Mutating an antibody Fv against a KTSC domain-containing protein

The starting design was an antibody Fv modelled against a KTSC domain-containing protein from Enterobacterales, sitting mostly over the target's loops.

Target: MENYANKSGDSQVVSFQIDANSIKVRFKNNHVYLYDIRHPGPEHLEKMKELARAGWGLNTYIESEVKTDFSSKVF

Starting Fv: VH: QVQLQQPGAELVKPGASVKLSCKASGYNITFYIMNWVKQRPGQGLEWIGNVLSFTGGINYNEKFKNKATLTVDTSSSTAYMQLSSLTSDDSAFYYCVREDRAEFDYWGQGTLVTVSA VL: EIVMTQAAPSVPVTPGESVSISCRSSKSLSEDGVRVDVNWFLQRPGQSPQLLIYRVSERYSGVPDRFSGSGSETAFTLRTSRVEAEDVGVYYCMQIGNNLITFGSGTKLELK

Computed backbone of the complex, before any changes:
């Protein structure tokens, strides 16, 4: 897992792991979710990777655009 | 409007190969999974495999990994499946199917492959 | 490997009747917190399959509200109320896994 920069200072995202077809996201409550090409799909997935690397806007994007459309709850 | 165009029929000889086409229009093929499905006349559906165009990933049903070869040409928006070493067991309808986030939402009309001496 | 079984190969119905079609998986599809993806299709004679239900219970756009899906783990059901003549055909369930997609054997809905 790579640490999320949290440039806003108030994000619920702690860390992430990017792979070719997926991203895992860890939140402050220690839950980890897997997002992939089926949930939420390639367009959302690529945007999430971009925001994760930027350290800005990932949590807001998930809450507004992705919501509960994850592939699995890892933790 | 999303469309998947397949040729209606292919007549081929035993032992030969055939390359089936699936021309996609009305969407960007790069962002969707393309699946291939076999159906013998009057019988059920079998998944052959898929291509994940944006990563180049290819997955096969183990049953078909030595029979089918899946490719995609994003510049022409066309998916292909080559079937090799044809036998009468390969005579069937073959569908291409778009997958949008685990939904097989658009199906081609299917190509009837007939393997006959 | 996951096998999808539709125990009834055919179901005779009278127009207006309500009907349920069952599909069972050989192992739980919800194991290890994985999201369950099951599609249901109708294939009318001479046509390609068409999507009715996705994600177990979500009705695809344009599908009449008399169709519904339900289920969890190993047992999945397609229901249709007030059967109409255009509902005749073969119904297939399908599970979508990470590396394997499996269809049920099909259930033919026939008018008496």
């Amino acid at each position: 897992m790579e640490n999320y920069a949290n440039k806003s200072g108030d994000s619920q995202v702690v860390s992430f792991q990017i792979d070719a077809n997926s991203i895992k996201v860890r939140f402050k409550n220690n839950h980890v979710y897997l997002y992939d090409i089926r949930h939420p799909g390639p367009e959302h997935l690529e945007k999430m990777k971009e925001l994760a690397r930027a350290g800005w806007g990932l949590n807001t994007y998930i809450e507004s655009e992705v919501k509960t459309d994850f592939s699995s709850k890892v933790f | 409007q999303v469309q998947l165009q397949q040729p209606g029929a292919e007549l081929v000889k035993p032992g030969a190969s055939v390359k089936l086409s699936c021309k996609a229009s009305g969407y960007n093929i790069t962002f969707y999974i393309m699946n291939w499905v076999k159906q013998r006349p009057g019988q059920g559906l079998e998944w052959i495999g898929n291509v994940l165009s944006f990563t180049g990933g290819i997955n096969y049903n183990e049953k078909f990994k030595n029979k089918a070869t899946l490719t995609v040409d994003t510049s022409s928006s066309t998916a292909y499946m080559q079937l090799s070493s044809l036998t009468s067991d390969d005579s069937a309808f073959y569908y291409c199917v778009r997958e949008d986030r685990a939904e097989f939402d658009y199906w081609g009309q299917g190509t009837l492959v007939t393997v006959s001496a | 490997e996951i096998v999808m079984t539709q125990a009834a190969p055919s179901v005779p119905v009278t127009p207006g009747e309500s009907v349920s079609i069952s599909c069972r998986s050989s192992k739980s599809l919800s194991e290890d917190g994985v999201r369950v993806d099951v599609n249901w299709f109708l294939q009318r004679p001479g046509q390609s399959p068409q999507l009715l239900i996705y994600r177990v219970s979500e009705r695809y756009s344009g599908v009449p509200d008399r169709f519904s899906g339900s289920g969890s783990e190993t047992a999945f059901t397609l229901r249709t109320s007030r059967v109409e003549a255009e509902d005749v055909g073969v119904y297939y369930c399908m599970q979508i896994g990470n590396n394997l997609i499996t269809f049920g054997s099909g259930t033919k809905l026939e008018l008496k």

All structures and binding outcomes here were predictions, with no experiments behind them. Antibody residues are marked HC (heavy chain) or LC (light chain), and unmarked residues belong to the target. Numbering runs sequentially along each chain.

The target's Arg38 lay at the centre, forming a salt bridge with HC Glu99 and a hydrogen bond to the LC Gly97 backbone, with HC Arg101, HC Ala102 and LC Ile96 around it. On one side, HC Ile33, HC Leu52 and HC Phe54 covered Ile37. On the other, the light chain held His39 and Asp69, while CDR-L1 made backbone hydrogen bonds to Ser71 and Lys73. This Fv was the first template, meaning the best design so far, from which the next was made and against which it was judged.

1. The first design combined HC Asn50Tyr, HC Glu99Asp and LC Arg55Ile. HC Asn50 had grazed Arg38, HC Glu99 had paired with it, and LC Arg55 had bonded to His39 and Asp69. Computed binding went down, and no reliable pose emerged. A shorter acid may have reached Arg38 poorly, and isoleucine could not replace arginine's polar bonds.

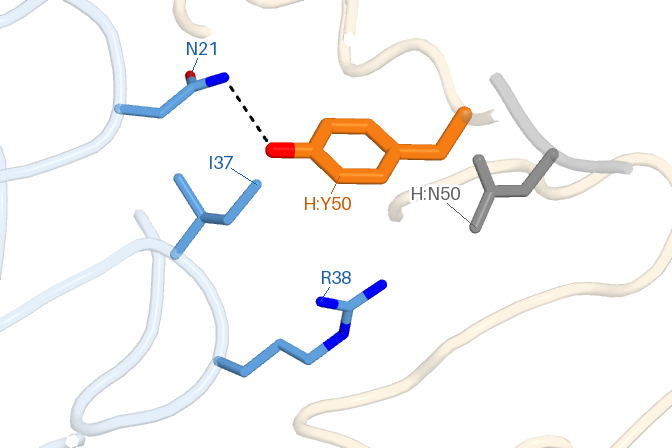
HC Asn50Tyr near Asn21, Ile37 and Arg38, with the old side chain gray, the new one orange and target residues blue. The close-ups each come from a single predicted structure, whose polar contacts are dashed; some don't hold up in repeat predictions, and the text doesn't count them.

2. HC Ala102Asp and LC Ile96Trp changed two residues lying against Arg38, while LC Arg35Tyr replaced one that touched His39 and bonded to the backbone of Thr68, Phe70 and Ser71. Computed binding fell sharply. The Fv could not be placed with confidence, so crowding around Arg38 was only a possible cause.

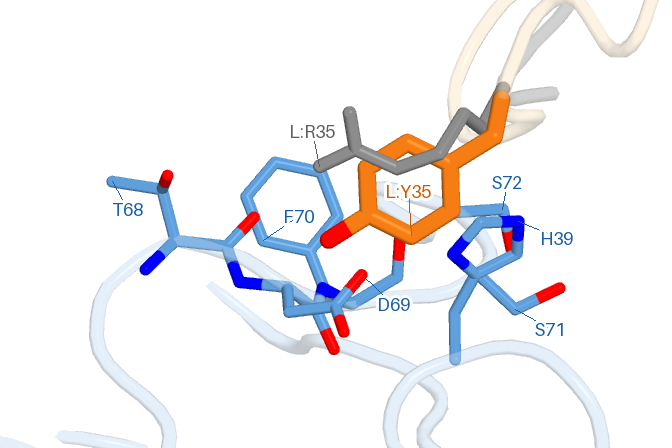
LC Arg35Tyr, overlaid on the template's pose, with His39 and Thr68 through Ser72.

3. Next came HC Ile33Ser, HC Glu99His and LC Gly33Ser, at positions that respectively covered Ile37, paired with Arg38 and bonded to the Lys73 backbone. The result was a large drop in computed binding, with no dependable structure. Giving up both a hydrophobic contact and a salt bridge was a plausible reason.

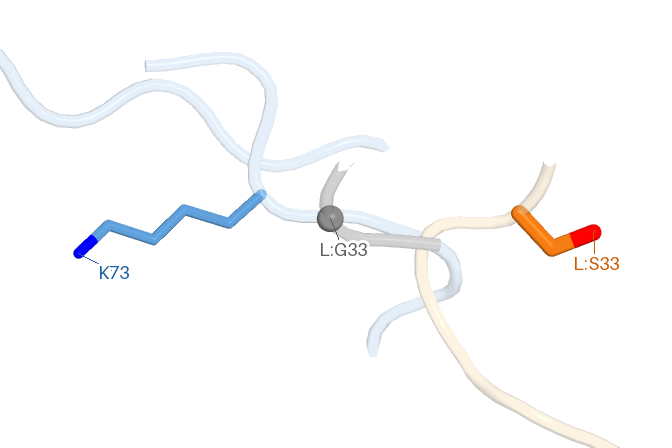
LC Gly33Ser beside Lys73, overlaid on the template's pose.

4. This design carried HC Phe31Trp, LC Arg35Glu and LC Asn98Thr. HC Phe31 had rested on Glu43, LC Arg35 had held His39 and the backbone around Phe70, and LC Asn98 had brushed Arg38. Computed binding went far down, leaving the pose uncertain. The new glutamate may have been repelled by Asp69 and nearby backbone carbonyls.

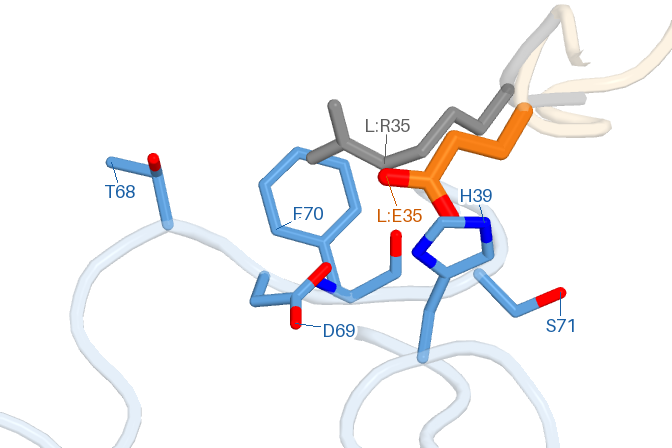
LC Arg35Glu, overlaid on the template's pose, with His39 and Thr68 through Ser71.

5. LC Val34Ser altered a residue in faint contact with Ser71 and Ser72, and LC Arg35Thr altered its neighbour, which touched His39, Thr68, Phe70 and Ser71. Computed binding went up, and both mutations entered the template. LC Ser34 stayed peripheral. LC Thr35 lost the Thr68 bond but kept the other contacts, adding packing and another hydrogen bond at Ser71. A compact hydroxyl side chain probably suited this strand edge, although the mutations were not tested separately.

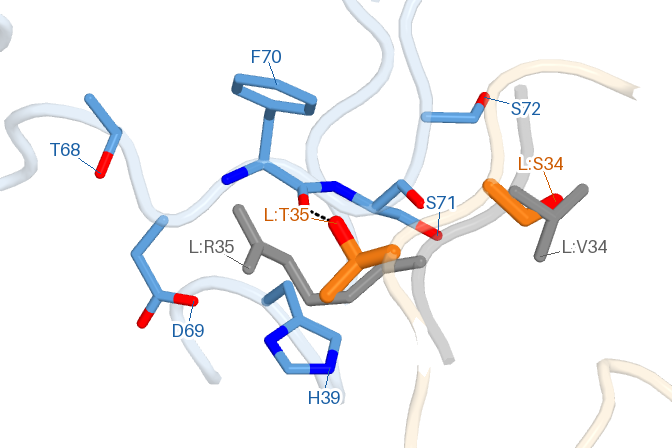
LC Arg35Thr and LC Val34Ser with His39 and Thr68 through Ser72.

6. HC Phe54Ile was paired with LC Ser34Asn. In the new template, HC Phe54 had no consistent partner and LC Ser34 only skimmed Ser71 and Ser72. Computed binding stayed about level, so the template was kept. HC Ile54 met Glu46, HC Leu52 gained contact with Pro42, and LC Asn34 remained marginal. The added contacts did not explain the flat result.

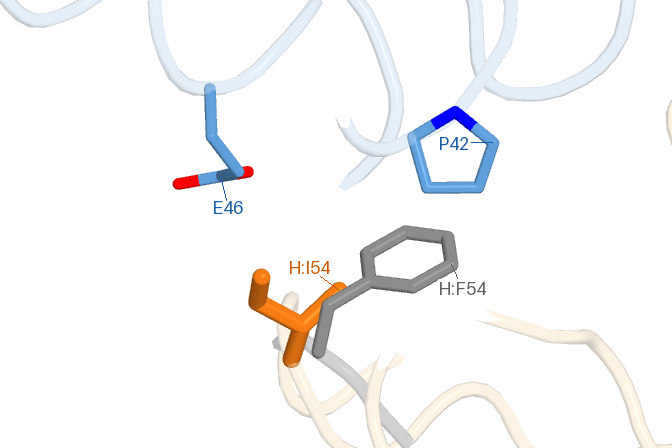
HC Phe54Ile near Pro42 and Glu46, with the template overlaid on the new pose.

7. LC Asp37Arg replaced a residue that lay against His39 and hydrogen-bonded to it, and LC Ile101Leu replaced one at the fringe of Arg38. Computed binding dropped steeply, and no trustworthy pose was found. A long, positive side chain was probably a poor substitute for the short acid beside the histidine.

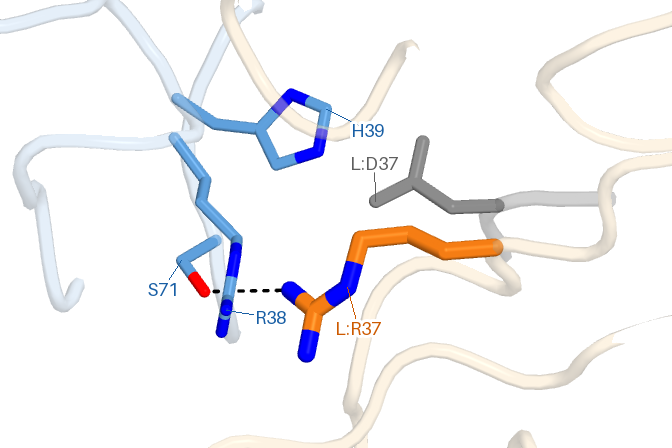
LC Asp37Arg with Arg38, His39 and Ser71.

8. HC Phe31Gly and LC Asn98Phe, at positions lightly touching Pro42 and Arg38 respectively, accompanied LC Thr35Tyr, at the contact with His39, Phe70 and Ser71. A large loss of computed binding followed, without a settled pose. As in design 2, a tyrosine ring may have fitted badly against the target backbone, where flexible arginine and small threonine had both been accommodated.

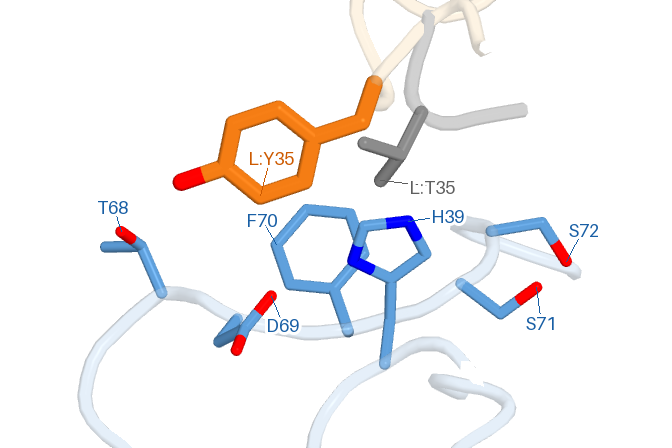
LC Thr35Tyr with His39 and Thr68 through Ser72.

9. The mutations here were HC Arg101Gln and LC Gly33Thr. The arginine had lain along Arg38 and Gly41, and the glycine had bonded to the Lys73 backbone. Computed binding declined, and the new contacts could not be read reliably. Glycine permits backbone angles that threonine resists, so CDR-L1 may have been strained.

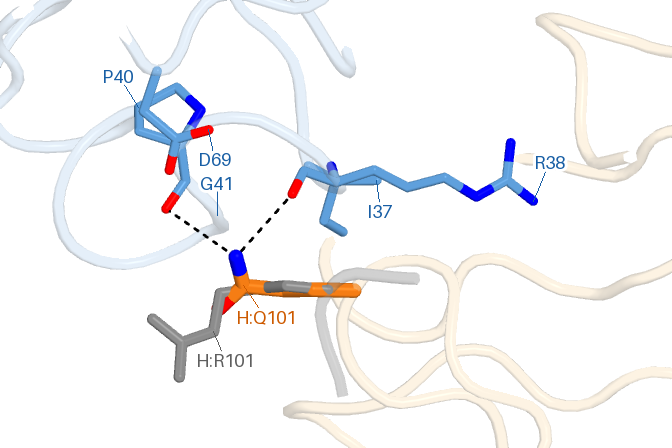
HC Arg101Gln with Ile37, Arg38, Pro40, Gly41 and Asp69.

10. HC Ile33Leu and HC Leu52Phe changed two side chains resting on Ile37. Computed binding rose strongly, making this the template. Both new residues kept the Ile37 contact, and HC Phe52 also reached Pro42. The pair likely covered this hydrophobic patch more fully, with the broad ring spanning isoleucine and proline.

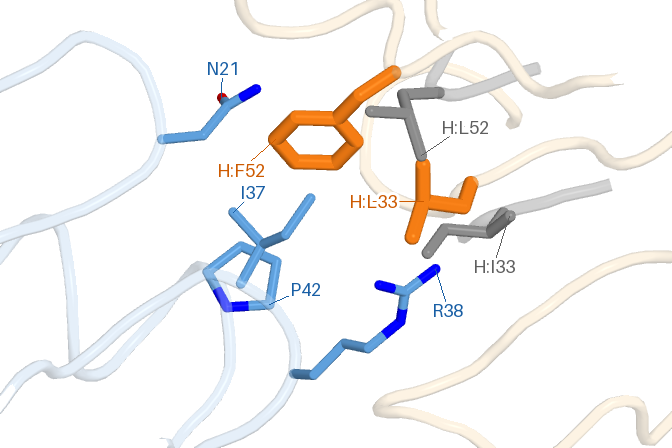
HC Leu52Phe and HC Ile33Leu with Asn21, Ile37, Arg38 and Pro42.

11. HC Glu99Ser and HC Ala102Ile altered the salt-bridge partner and a close neighbour of Arg38, while LC Ser34Arg altered the faint contact with Ser71 and Ser72. Together they sent computed binding far down, and no convincing pose remained. Removing the countercharge while adding bulk probably spoiled the site for Arg38.

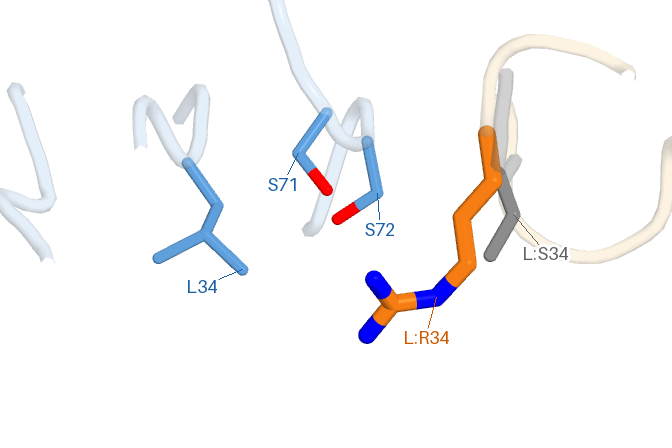
LC Ser34Arg, overlaid on the template's pose, with the target's Leu34, Ser71 and Ser72.

12. HC Arg101Leu came with LC Asp32Tyr. The arginine had contacted Arg38 and Gly41, and the aspartate had scarcely reached Lys73. Computed binding went down heavily. The Fv shifted, with HC Leu101 and HC Phe54 on Pro42, LC Tyr32 packed and backbone-bonded to Lys73, and LC Ser34 engaging Phe70. Meanwhile HC Phe54 left Glu46, and HC Thr55 lost its packing against Ala20 and Asn21. The new contacts apparently could not make up for displacing the heavy chain.

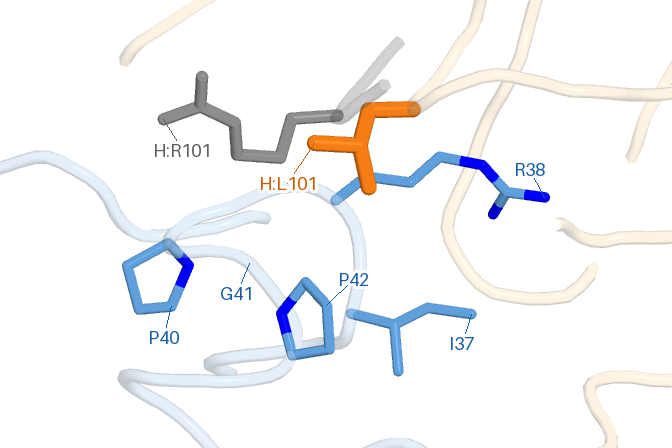
HC Arg101Leu with Ile37, Arg38 and Pro40 through Pro42.

13. HC Leu33Ile restored the original residue at an Ile37 contact, and LC Gly33Asp replaced the backbone partner of Lys73. There was a steep fall in computed binding, with the pose unresolved. Earlier templates had tolerated HC Ile33, so losing the glycine seemed the likelier cause, even with an acid placed near a lysine.

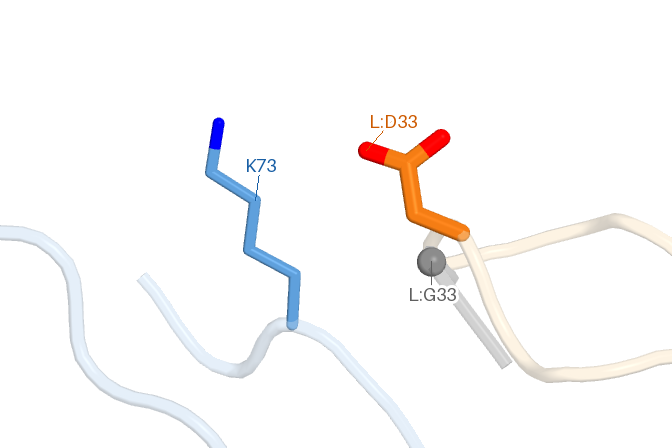
LC Gly33Asp beside Lys73.

14. LC Asp32Glu lengthened a residue that grazed Lys73, and LC Asp37His replaced the acid bonded to His39. Computed binding came out much lower, and the model offered no firm placement. Taken with design 7, this suggested that His39 favored a small carboxylate partner, though both designs carried a second mutation.

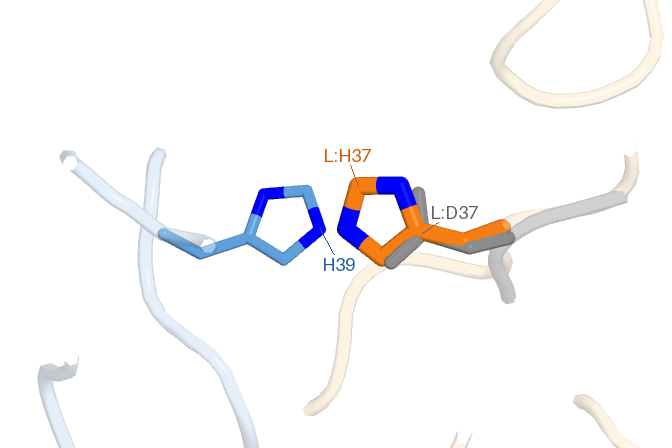
LC Asp37His beside His39, overlaid on the template's pose.

15. LC Gly33Thr, at the Lys73 backbone contact, was now combined with LC Arg55Lys, where arginine had bonded to His39 and Asp69. Computed binding plunged. LC Lys55 found no stable partner, and LC Thr33 only brushed Phe70 through Ser72. LC Asp32 took over the Lys73 bond and LC Ser34 met Phe70, but LC Thr35 lost its Phe70 bond and its backbone pairing with Ser71, and HC Ala102 left Arg38. CDR-L1 appeared to have slipped along the strand, and charge alone seemed insufficient to hold Asp69.

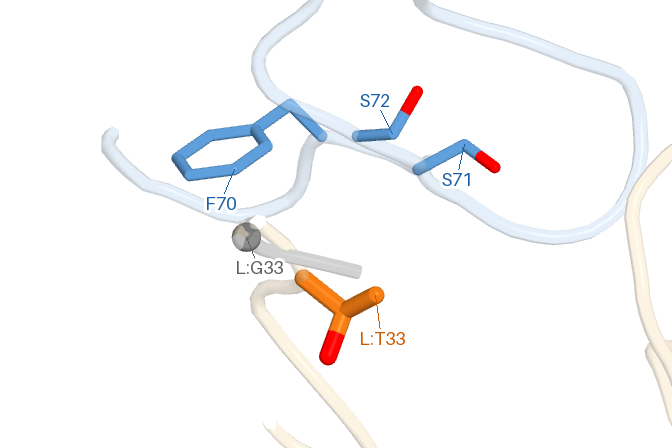
LC Gly33Thr near Phe70, Ser71 and Ser72, with the template overlaid on the new pose.

16. HC Phe52Leu removed the ring over Ile37 and Pro42, and LC Ser34Arg changed the residue skimming Ser71 and Ser72. Computed binding went down. HC Leu52 reached only Ile37, and HC Thr55 lost Ala20. LC Arg34 remained peripheral, while the LC Asp32 backbone gained a bond to Ser72. Uncovering Pro42 was a likely cost, though the arginine could have contributed.

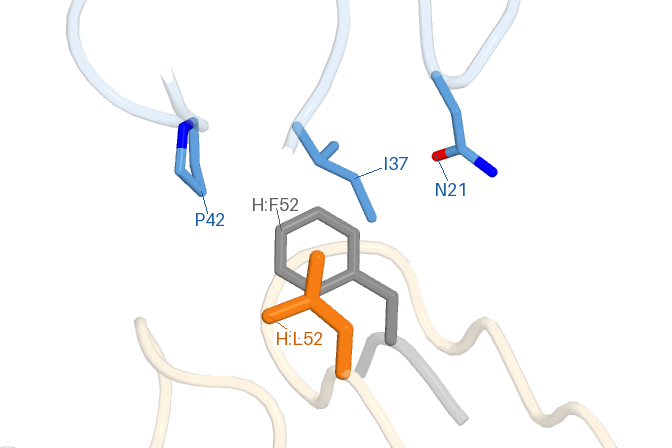
HC Phe52Leu with Asn21, Ile37 and Pro42.

17. HC Arg101Lys changed the residue lying on Arg38 and Gly41, and LC Thr35Asp changed the one holding His39, Phe70 and Ser71. Computed binding fell a long way, with no reliable structure to inspect. As in design 4, an acid may have been unwelcome near Asp69 and the backbone carbonyls.

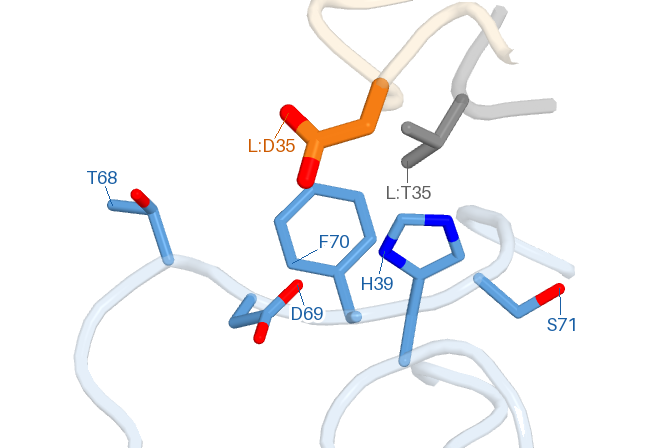
LC Thr35Asp with His39 and Thr68 through Ser71.

18. HC Gly57Ser, HC Arg101Lys and LC Val36Ile were made together. The glycine had just reached Asn21, the arginine had lain on Arg38 and Gly41, and the valine had no lasting contact. Computed binding went up, and all three were kept. HC Ser57 hydrogen-bonded to Asn21, HC Lys101 preserved the arginine's contacts, and LC Ile36 still lacked a steady partner, while LC Thr35 lost its packing on Ser71. The Asn21 bond was a plausible but unproven source of the gain. Tolerance of lysine here also pointed to LC Thr35Asp as the trouble in design 17.

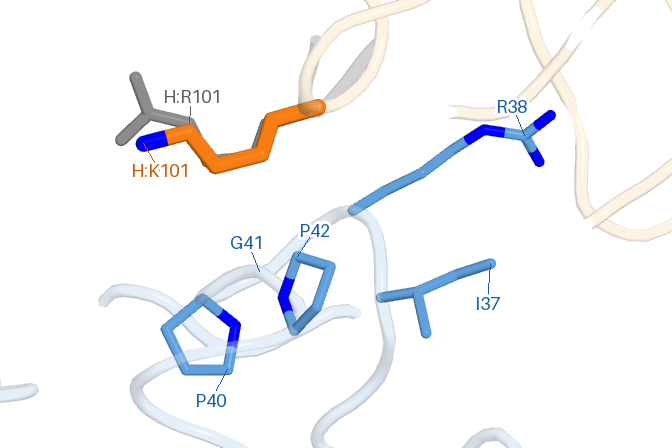
HC Arg101Lys with Ile37, Arg38 and Pro40 through Pro42.

Design 18 was the best overall, with a confidently predicted interface and computed binding far above the start. It carried HC Ile33Leu, HC Leu52Phe, HC Gly57Ser, HC Arg101Lys, LC Val34Ser, LC Arg35Thr and LC Val36Ile.

Final Fv: VH: QVQLQQPGAELVKPGASVKLSCKASGYNITFYLMNWVKQRPGQGLEWIGNVFSFTGSINYNEKFKNKATLTVDTSSSTAYMQLSSLTSDDSAFYYCVREDKAEFDYWGQGTLVTVSA VL: EIVMTQAAPSVPVTPGESVSISCRSSKSLSEDGSTIDVNWFLQRPGQSPQLLIYRVSERYSGVPDRFSGSGSETAFTLRTSRVEAEDVGVYYCMQIGNNLITFGSGTKLELK

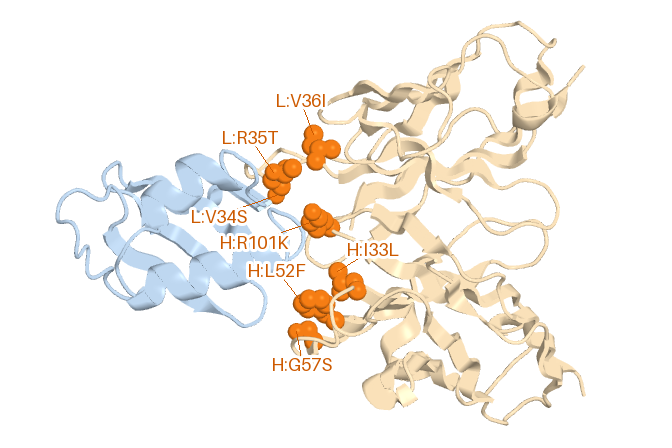
The final complex, with the target pale blue, the Fv pale orange and side chains that differ from the start as orange spheres.

For this target, the predictions favored enclosing Arg38 with the acid HC Glu99, small HC Ala102, hydrophobic LC Ile96, the LC Gly97 backbone, and a long lysine or arginine at HC 101. Ile37 and Pro42 were best covered by the aliphatic and aromatic pair HC Leu33 and HC Phe52, while Asn21 suited the small hydroxyl residues HC Thr55 and HC Ser57. On the light chain, the preferred arrangement put LC Asp37 on His39, LC Arg55 on Asp69, and LC Gly33 and LC Thr35 along the backbone from Phe70 to Lys73.

The predictions argued against acids or tyrosine at LC 35, extra bulk at HC 102, and replacing HC Glu99, LC Gly33, LC Asp37 or LC Arg55. Because every design changed several residues, these preferences rested on recurring patterns rather than on isolated mutations.